Mutating a minibinder against a YbaB/EbfC family protein

A tryptophan in a loop near the N-terminus was the most distinctive residue of the site on the target, a YbaB/EbfC DNA-binding family protein from Pseudonocardiaceae. Beside it ran a helix mixing hydrophobic and charged side chains. The binder had 65 residues, with two helices joined by a loop.

Target sequence: MASGYNRHMAEPRWDGLLSGDPGQAERGIDDWVEGMRNRADRLKALRDQMEQIRVTETSVNGAVVVTVDSTGSPVDVRFTDRAASVRPDDLGRLFMSTLNAARARIAGEVRAATESQVGDDLPDTRRMVVDAYRDRFGDTPPPAPRARRHVDDDFGDDSYLR

Starting binder: MSEEERQYERIIRRLRRLARYLERIIRGLIPPPFVPDLRRMLPRARRALPRYSRAYRRYRRRRRR

Modelled complex:
Amino acid sequence: MASGYNRHMAEPRWDGLLSGDPGQAERGIDDWVEGMRNRADRLKALRDQMEQIRVTETSVNGAVVVTVDSTGSPVDVRFTDRAASVRPDDLGRLFMSTLNAARARIAGEVRAATESQVGDDLPDTRRMVVDAYRDRFGDTPPPAPRARRHVDDDFGDDSYLR
Amino acid sequence: MSEEERQYERIIRRLRRLARYLERIIRGLIPPPFVPDLRRMLPRARRALPRYSRAYRRYRRRRRR
């Protein structure tokens, strides 16, 4: 089955455009304009979907619940009653492991949103968005730097897209 | 006004509207990952207007003899 209207309709061949049927020339321009508009609309929709991404993870013992947005920034952190029986050092580790688990899911959510909005007619957006989020969040986060002299540096992965 | 002139005006308006729409979306889209396709699309939309105008003037000259 032929797909519906191909939104990658070729740019009109401007040279010689009106040497043939003027009505066909106008239809070709209209189709191209609509294709360009449709692509732009889908990029807006992807942006809107990505702004709505929230990933929530709960630590294995239930003590820590972390929610991140598509930038990897925590937008909510909750400690449950189970946190009262956790040593402070262990609670910090649970927070970091829960945050990292949440961040590891971001690339999958972005890929799903991208696949819902972006097809072959927006190949640079598909590639750049999927690759950027995989590179940022799809790899195992590095361990926190342990070098003694870096304690007052920007320790976390706080270089972020926004 | 002739039908050819009305067609010309319709098409010019559509091309201008497309370029303005793309400009608005580029200004509203952050972060940068969306920009490469739009940066490719906007110049094509902008150049479409003078390209169509040249094609129309060529066509009109041939019609006049």

Every structure and binding outcome here was computed, and none was measured. Each round mutated the best binder so far, called the parent, and was judged against it.

Round 1 made Ile30→Phe in the binder's loop, which raised predicted affinity for the target. Both side chains only grazed target Arg47, so the contacts did not explain the gain. The variant became the parent.

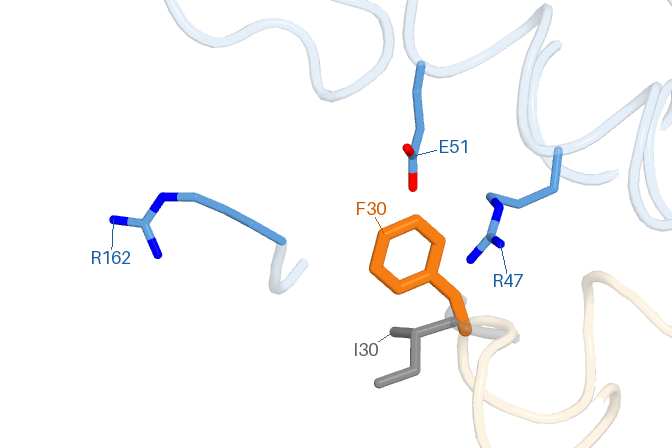
Ile30→Phe near target Arg47 and Glu51, with the old side chain gray, the new one orange and target residues blue. These views use one predicted model apiece and draw its polar contacts as dashes; the text follows the consensus of the predictions, so the two can differ.

In round 2, Ile11→Arg/Arg44→Asn was a large setback for predicted binding. In the binder's first helix, Arg11 kept isoleucine's contacts with target Glu26 and Ile29 and added a salt bridge to that glutamate. In the second helix, Asn44 touched target Ala10 but gave up arginine's salt bridge to target Glu11. The broken ion pair or the new charge beside a hydrophobic residue could have been responsible. The parent stayed.

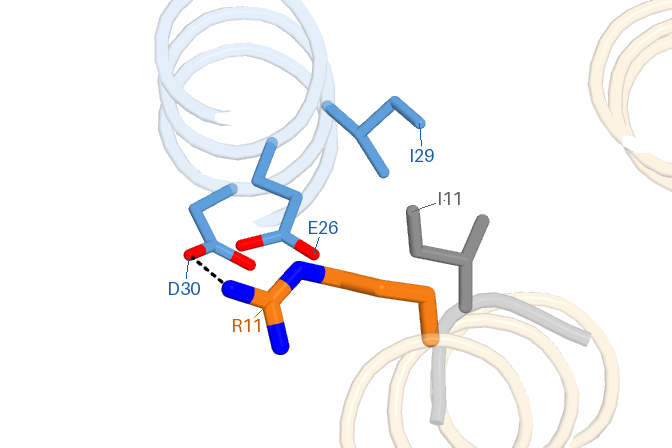
Ile11→Arg with target Glu26, Ile29 and Asp30.

For Leu22→Lys/Ala45→Ile, in round 3, predicted binding was far lower. Binder Leu22 had lain just within reach of target Met36 and Ala40, and binder Ala45 of target Trp32 and Met36. The variant could not be placed reliably on the target and was dropped. A charge and extra bulk may have fitted poorly in these nonpolar surroundings, although their effects were not separated.

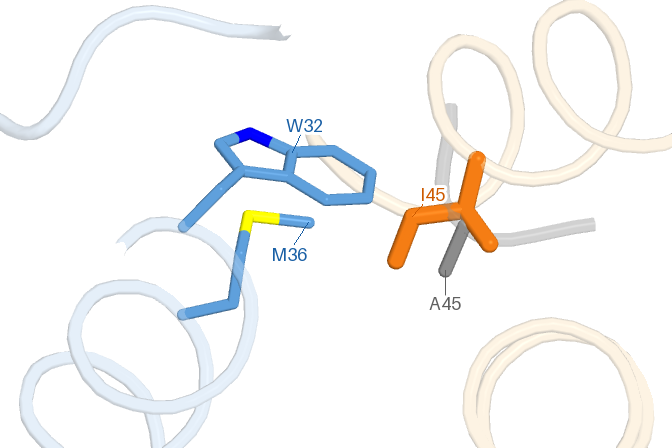
Ala45→Ile laid onto the parent's pose, with target Trp32 and Met36.

With Ile11→His in place in round 4, the binder plausibly bound worse, according to the prediction. Histidine still met target Glu26 and Ile29, but elsewhere binder Arg44 lost its salt bridge to target Glu11. Like round 2, this suggested that a polar side chain suited the spot beside target Ile29 less well than an aliphatic one. Binder Ile11 was retained.

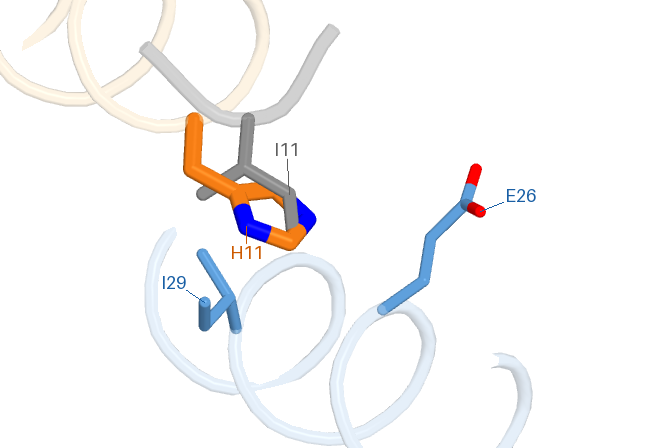
Ile11→His with target Glu26 and Ile29.

Between the parent and the Gln7→Arg variant of round 5, neither was the better predicted binder. Glutamine, early in the first helix, had hydrogen-bonded to the backbone of target Pro22 and rested against target Glu26. Arginine touched both and replaced the hydrogen bond with a salt bridge to the glutamate, apparently an even trade. The parent was unchanged.

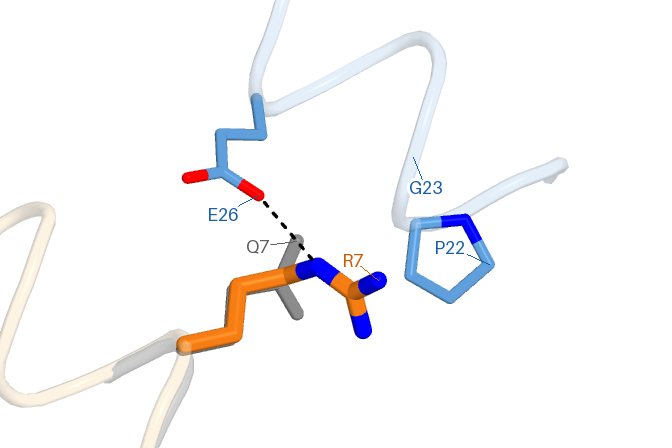
Gln7→Arg with target Pro22, Gly23 and Glu26.

In round 6, Phe30→Lys kept predicted affinity near the parent's level. A glancing contact with target Arg47 gave way to an equally faint one with target Glu51, without a salt bridge. This loop position seemed not to need an aromatic ring, though the parent kept its phenylalanine.

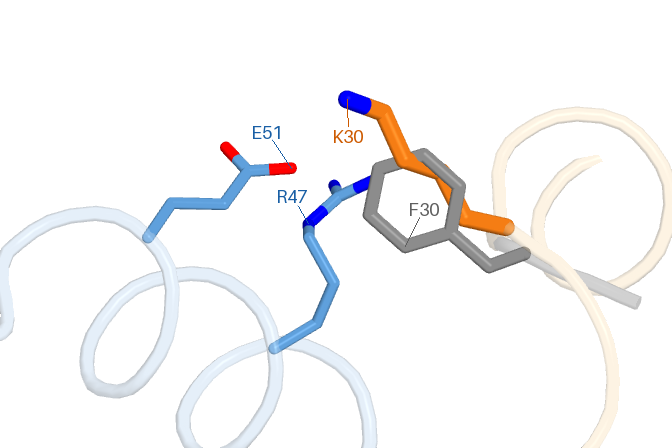
Phe30→Lys with target Arg47 and Glu51.

Introduced in round 7, Arg14→Tyr was a setback for modelled binding. From the first helix, the arginine had formed salt bridges to target Glu26 and Asp30. Tyrosine lay against target Asp30 and Val33, but the new nonpolar contact probably could not repay the loss of a positive charge over an acidic patch. The mutation was discarded.

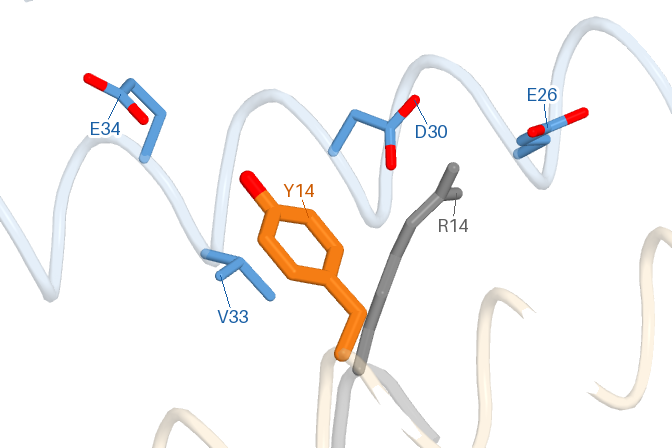
Arg14→Tyr with target Glu26, Asp30, Val33 and Glu34.

For round 8's Arg40→Gln/Arg51→Ile, both in the second helix, computed binding was much lower. Binder Gln40 only brushed target Asp124, with which arginine had formed a salt bridge. Binder Ile51 touched target Leu18, whereas Arg51 had paired with target Glu11 and leaned on target Trp14. A short, uncharged side chain is a poor substitute for one that can both cover a ring and reach an acid, but the cost could not be assigned to either mutation. The parent stood.

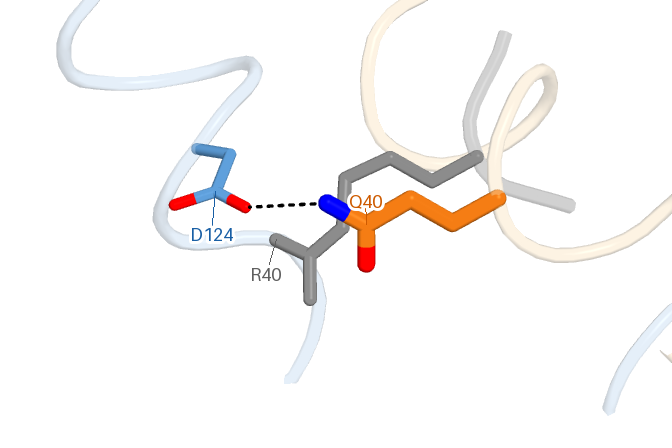
Arg40→Gln with target Asp124.

With Leu29→Arg/Arg40→Tyr in round 9, the binder plausibly bound better in the model. In the loop, Arg29 had less contact with target Arg47 than leucine had. Binder Tyr40 abandoned the salt bridge to target Asp124 and just reached target Met9. The gains lay elsewhere: binder Phe30 settled against target Leu43 and Lys44, and binder Leu15 against target Trp14. The benefit may therefore have come from a shift in fit, and the salt bridge appeared dispensable. Both mutations were carried forward.

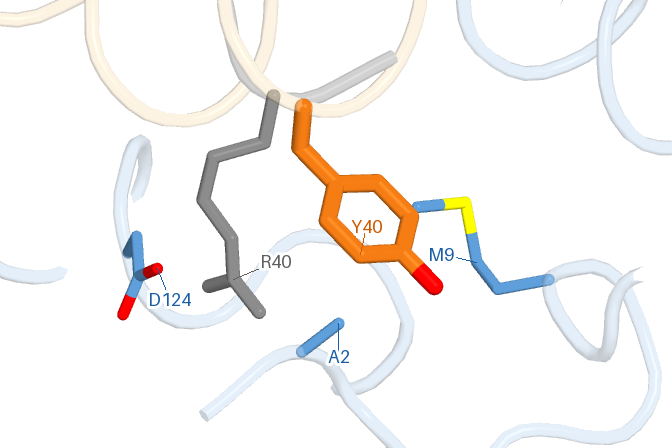
Arg40→Tyr with target Ala2, Met9 and Asp124.

Of the new parent and round 10's Tyr40→Arg/Tyr52→Trp variant, the parent was by far the better predicted binder and was kept. The restored Arg40 found no lasting partner. Binder Tyr52, in the second helix, had nestled among target Trp14, Leu17, Leu18 and Ile29. Tryptophan lost the contact with target Leu18, and binder Leu15 moved off target Trp14. The larger ring may have disturbed this hydrophobic cluster, though the reversion could also have contributed.

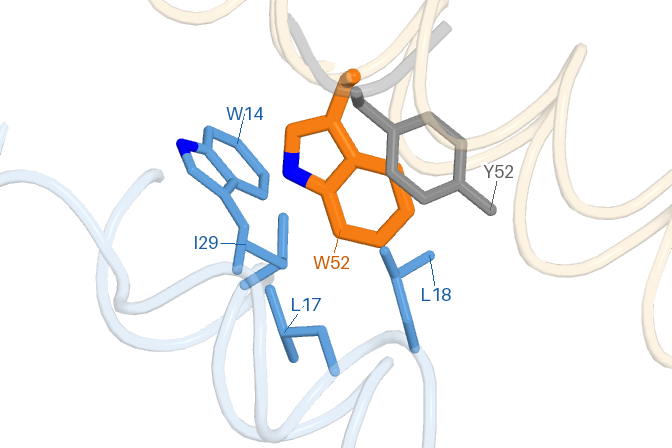
Tyr52→Trp with target Trp14, Leu17, Leu18 and Ile29.

In round 11, Phe30→Ile/Phe34→Leu raised predicted affinity above the parent's. Binder Ile30 withdrew from target Leu43 and Lys44 and only skimmed target Arg47. At the start of the second helix, Phe34 had touched target Leu43, Leu46, Arg47, Met50, Thr125 and Val129, of which leucine kept Arg47 and Val129. Meanwhile binder Pro31 came against target Arg47 and Met50, and binder Tyr21 against target Lys44. Smaller side chains perhaps let their neighbours sit closer. This pair became the parent, undoing the mutation of round 1.

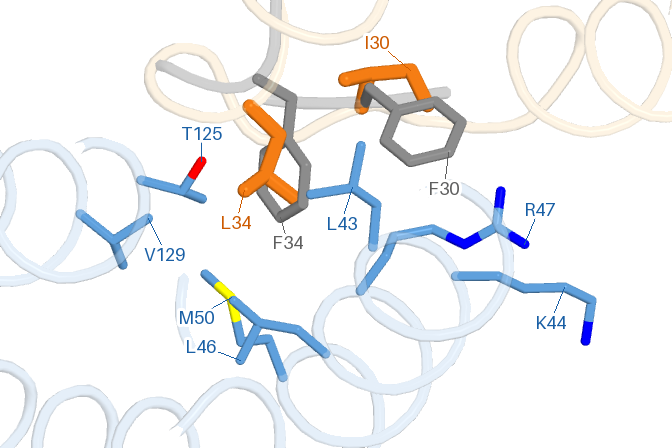
Phe30→Ile/Phe34→Leu with target Leu43, Lys44, Leu46, Arg47, Met50, Thr125 and Val129.

Round 12 introduced Leu15→Ile/Ala48→Lys, a major setback for predicted binding. Binder Ile15, in the first helix, touched target Ile29 instead of target Trp14. Binder Lys48, in the second, still met target Trp14 and Trp32, but put a long, charged side chain where a methyl group had sufficed. Binder Gln7 also lost its hydrogen bonds to target Pro22 and Glu26. Poorer packing around the tryptophans was a likely cause, and neither mutation was kept.

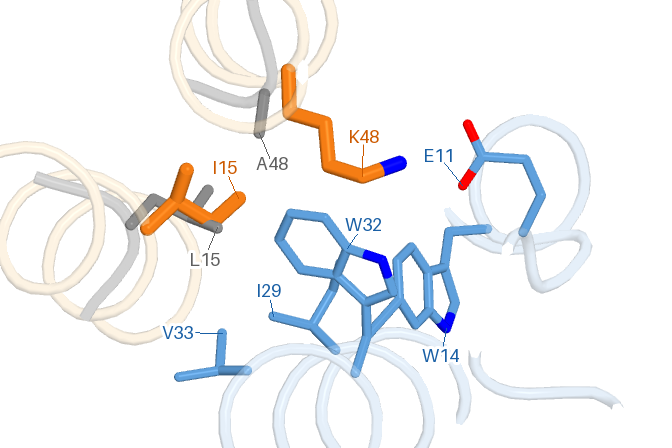
Leu15→Ile/Ala48→Lys with target Glu11, Trp14, Ile29, Trp32 and Val33.

For Leu15→Glu/Arg47→Val, in round 13, modelled binding was lower. Binder Glu15 left target Trp14 and hovered near target Ile29 and Val33, nonpolar neighbours that offer a carboxylate little. Binder Val47, in the second helix, lost arginine's salt bridge to target Glu11 and had no stable contact. Binder Arg44 took over that salt bridge, which apparently did not make up for the losses. The parent remained.

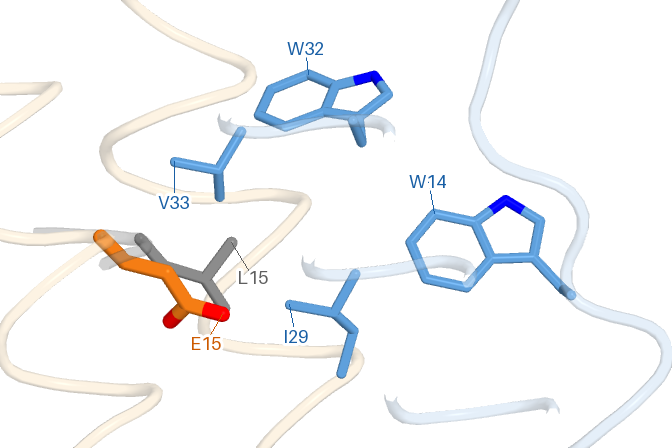
Leu15→Glu with target Trp14, Ile29, Trp32 and Val33.

With Asp37→Glu/Leu38→Ile in round 14, predicted binding was plausibly the same. In the second helix, Glu37 preserved the salt bridge to target Arg39 but lost aspartate's hydrogen bonds to target Tyr5 and Thr125. Binder Ile38 touched target Leu43 as leucine had, and binder Arg44 gained a salt bridge to target Glu11. Conserving charge and hydrophobicity seemed sufficient here, but the variant did not replace the parent.

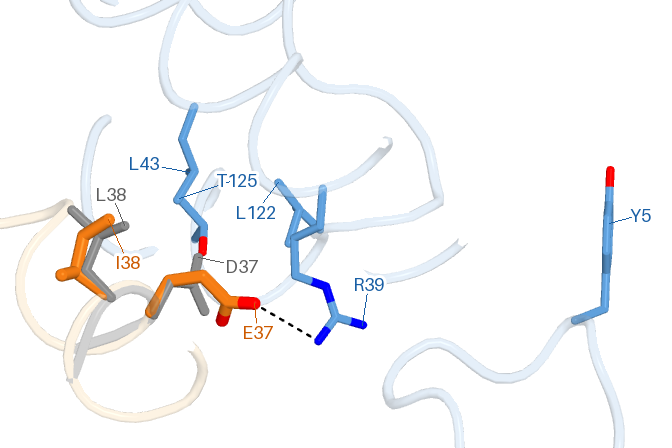
Asp37→Glu/Leu38→Ile with target Tyr5, Arg39, Leu43, Leu122 and Thr125.

Between the parent and the Arg14→Phe variant of round 15, the predictions strongly favored the parent, which was retained. Arginine had formed a salt bridge to target Asp30, and with phenylalanine no dependable complex emerged. Together with round 7, this suggested that the acidic patch needed a positive charge that an aromatic ring could not supply.

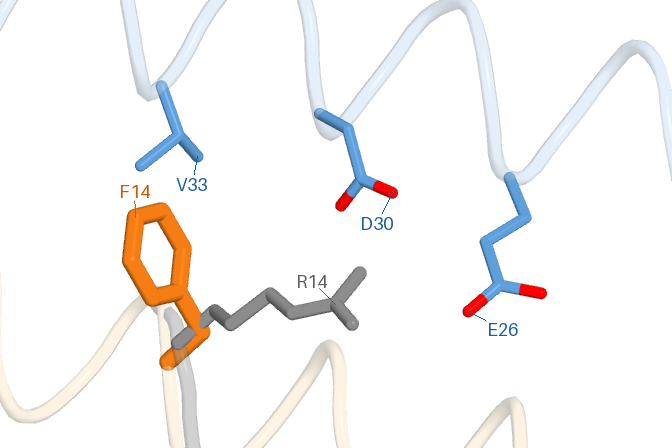
Arg14→Phe laid onto the parent's pose, with target Glu26, Asp30 and Val33.

In round 16, Tyr40→Val lowered predicted affinity and was set aside. In this parent the tyrosine rested against target Tyr5, while valine, probably too short, made no persistent contact. Binder Leu15 also lost touch with target Trp14, and binder Pro33 with target Met128.

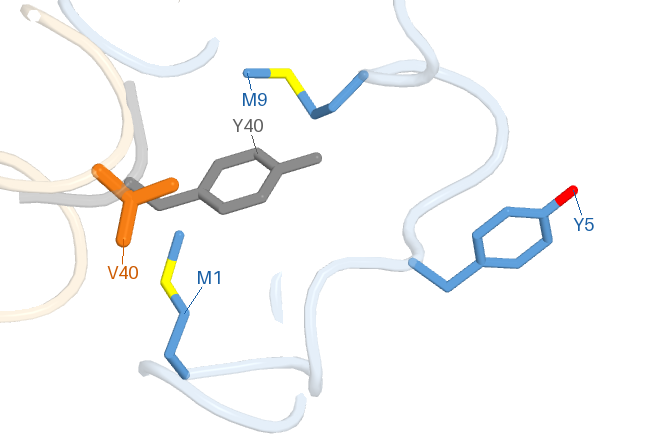
Tyr40→Val with target Met1, Tyr5 and Met9.

The best design overall was the parent from round 11, which differed from the start by Leu29→Arg/Phe34→Leu/Arg40→Tyr. It was predicted to bind far better than the starting binder, with a confidently modelled interface.

Final binder: MSEEERQYERIIRRLRRLARYLERIIRGRIPPPLVPDLRYMLPRARRALPRYSRAYRRYRRRRRR

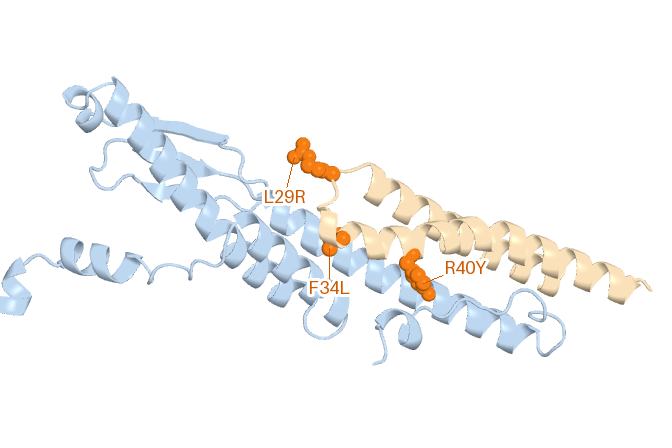
The whole final complex, with the target pale blue, the binder pale orange and the side chains that differ from the start as orange spheres.

The predictions favored a hydrophobic centre in which binder Leu15, Ala48 and Tyr52 covered target Trp14, with aliphatic Ile11 against target Ile29. Binder Leu18, Tyr21, Ile25 and Met41 lined the target's helix from Trp32 to Lys44. Further along, binder Pro31, Pro33 and Leu34 supplied compact nonpolar surfaces around target Met50, Met128 and Val129, and a ring at binder position 40 met target Tyr5. The favored charges were binder Arg14 facing target Asp30, an acid at binder position 37 facing target Arg39, and an arginine within reach of target Glu11. Binder positions 7 and 30 tolerated some variety.

The predictions argued against aromatics at binder position 14, histidine at 11 and valine at 40. Less certainly, because the mutations came in pairs, they disfavored charge or bulk at binder positions 22, 45 and 48, replacing binder Leu15 or Arg51, and enlarging binder Tyr52.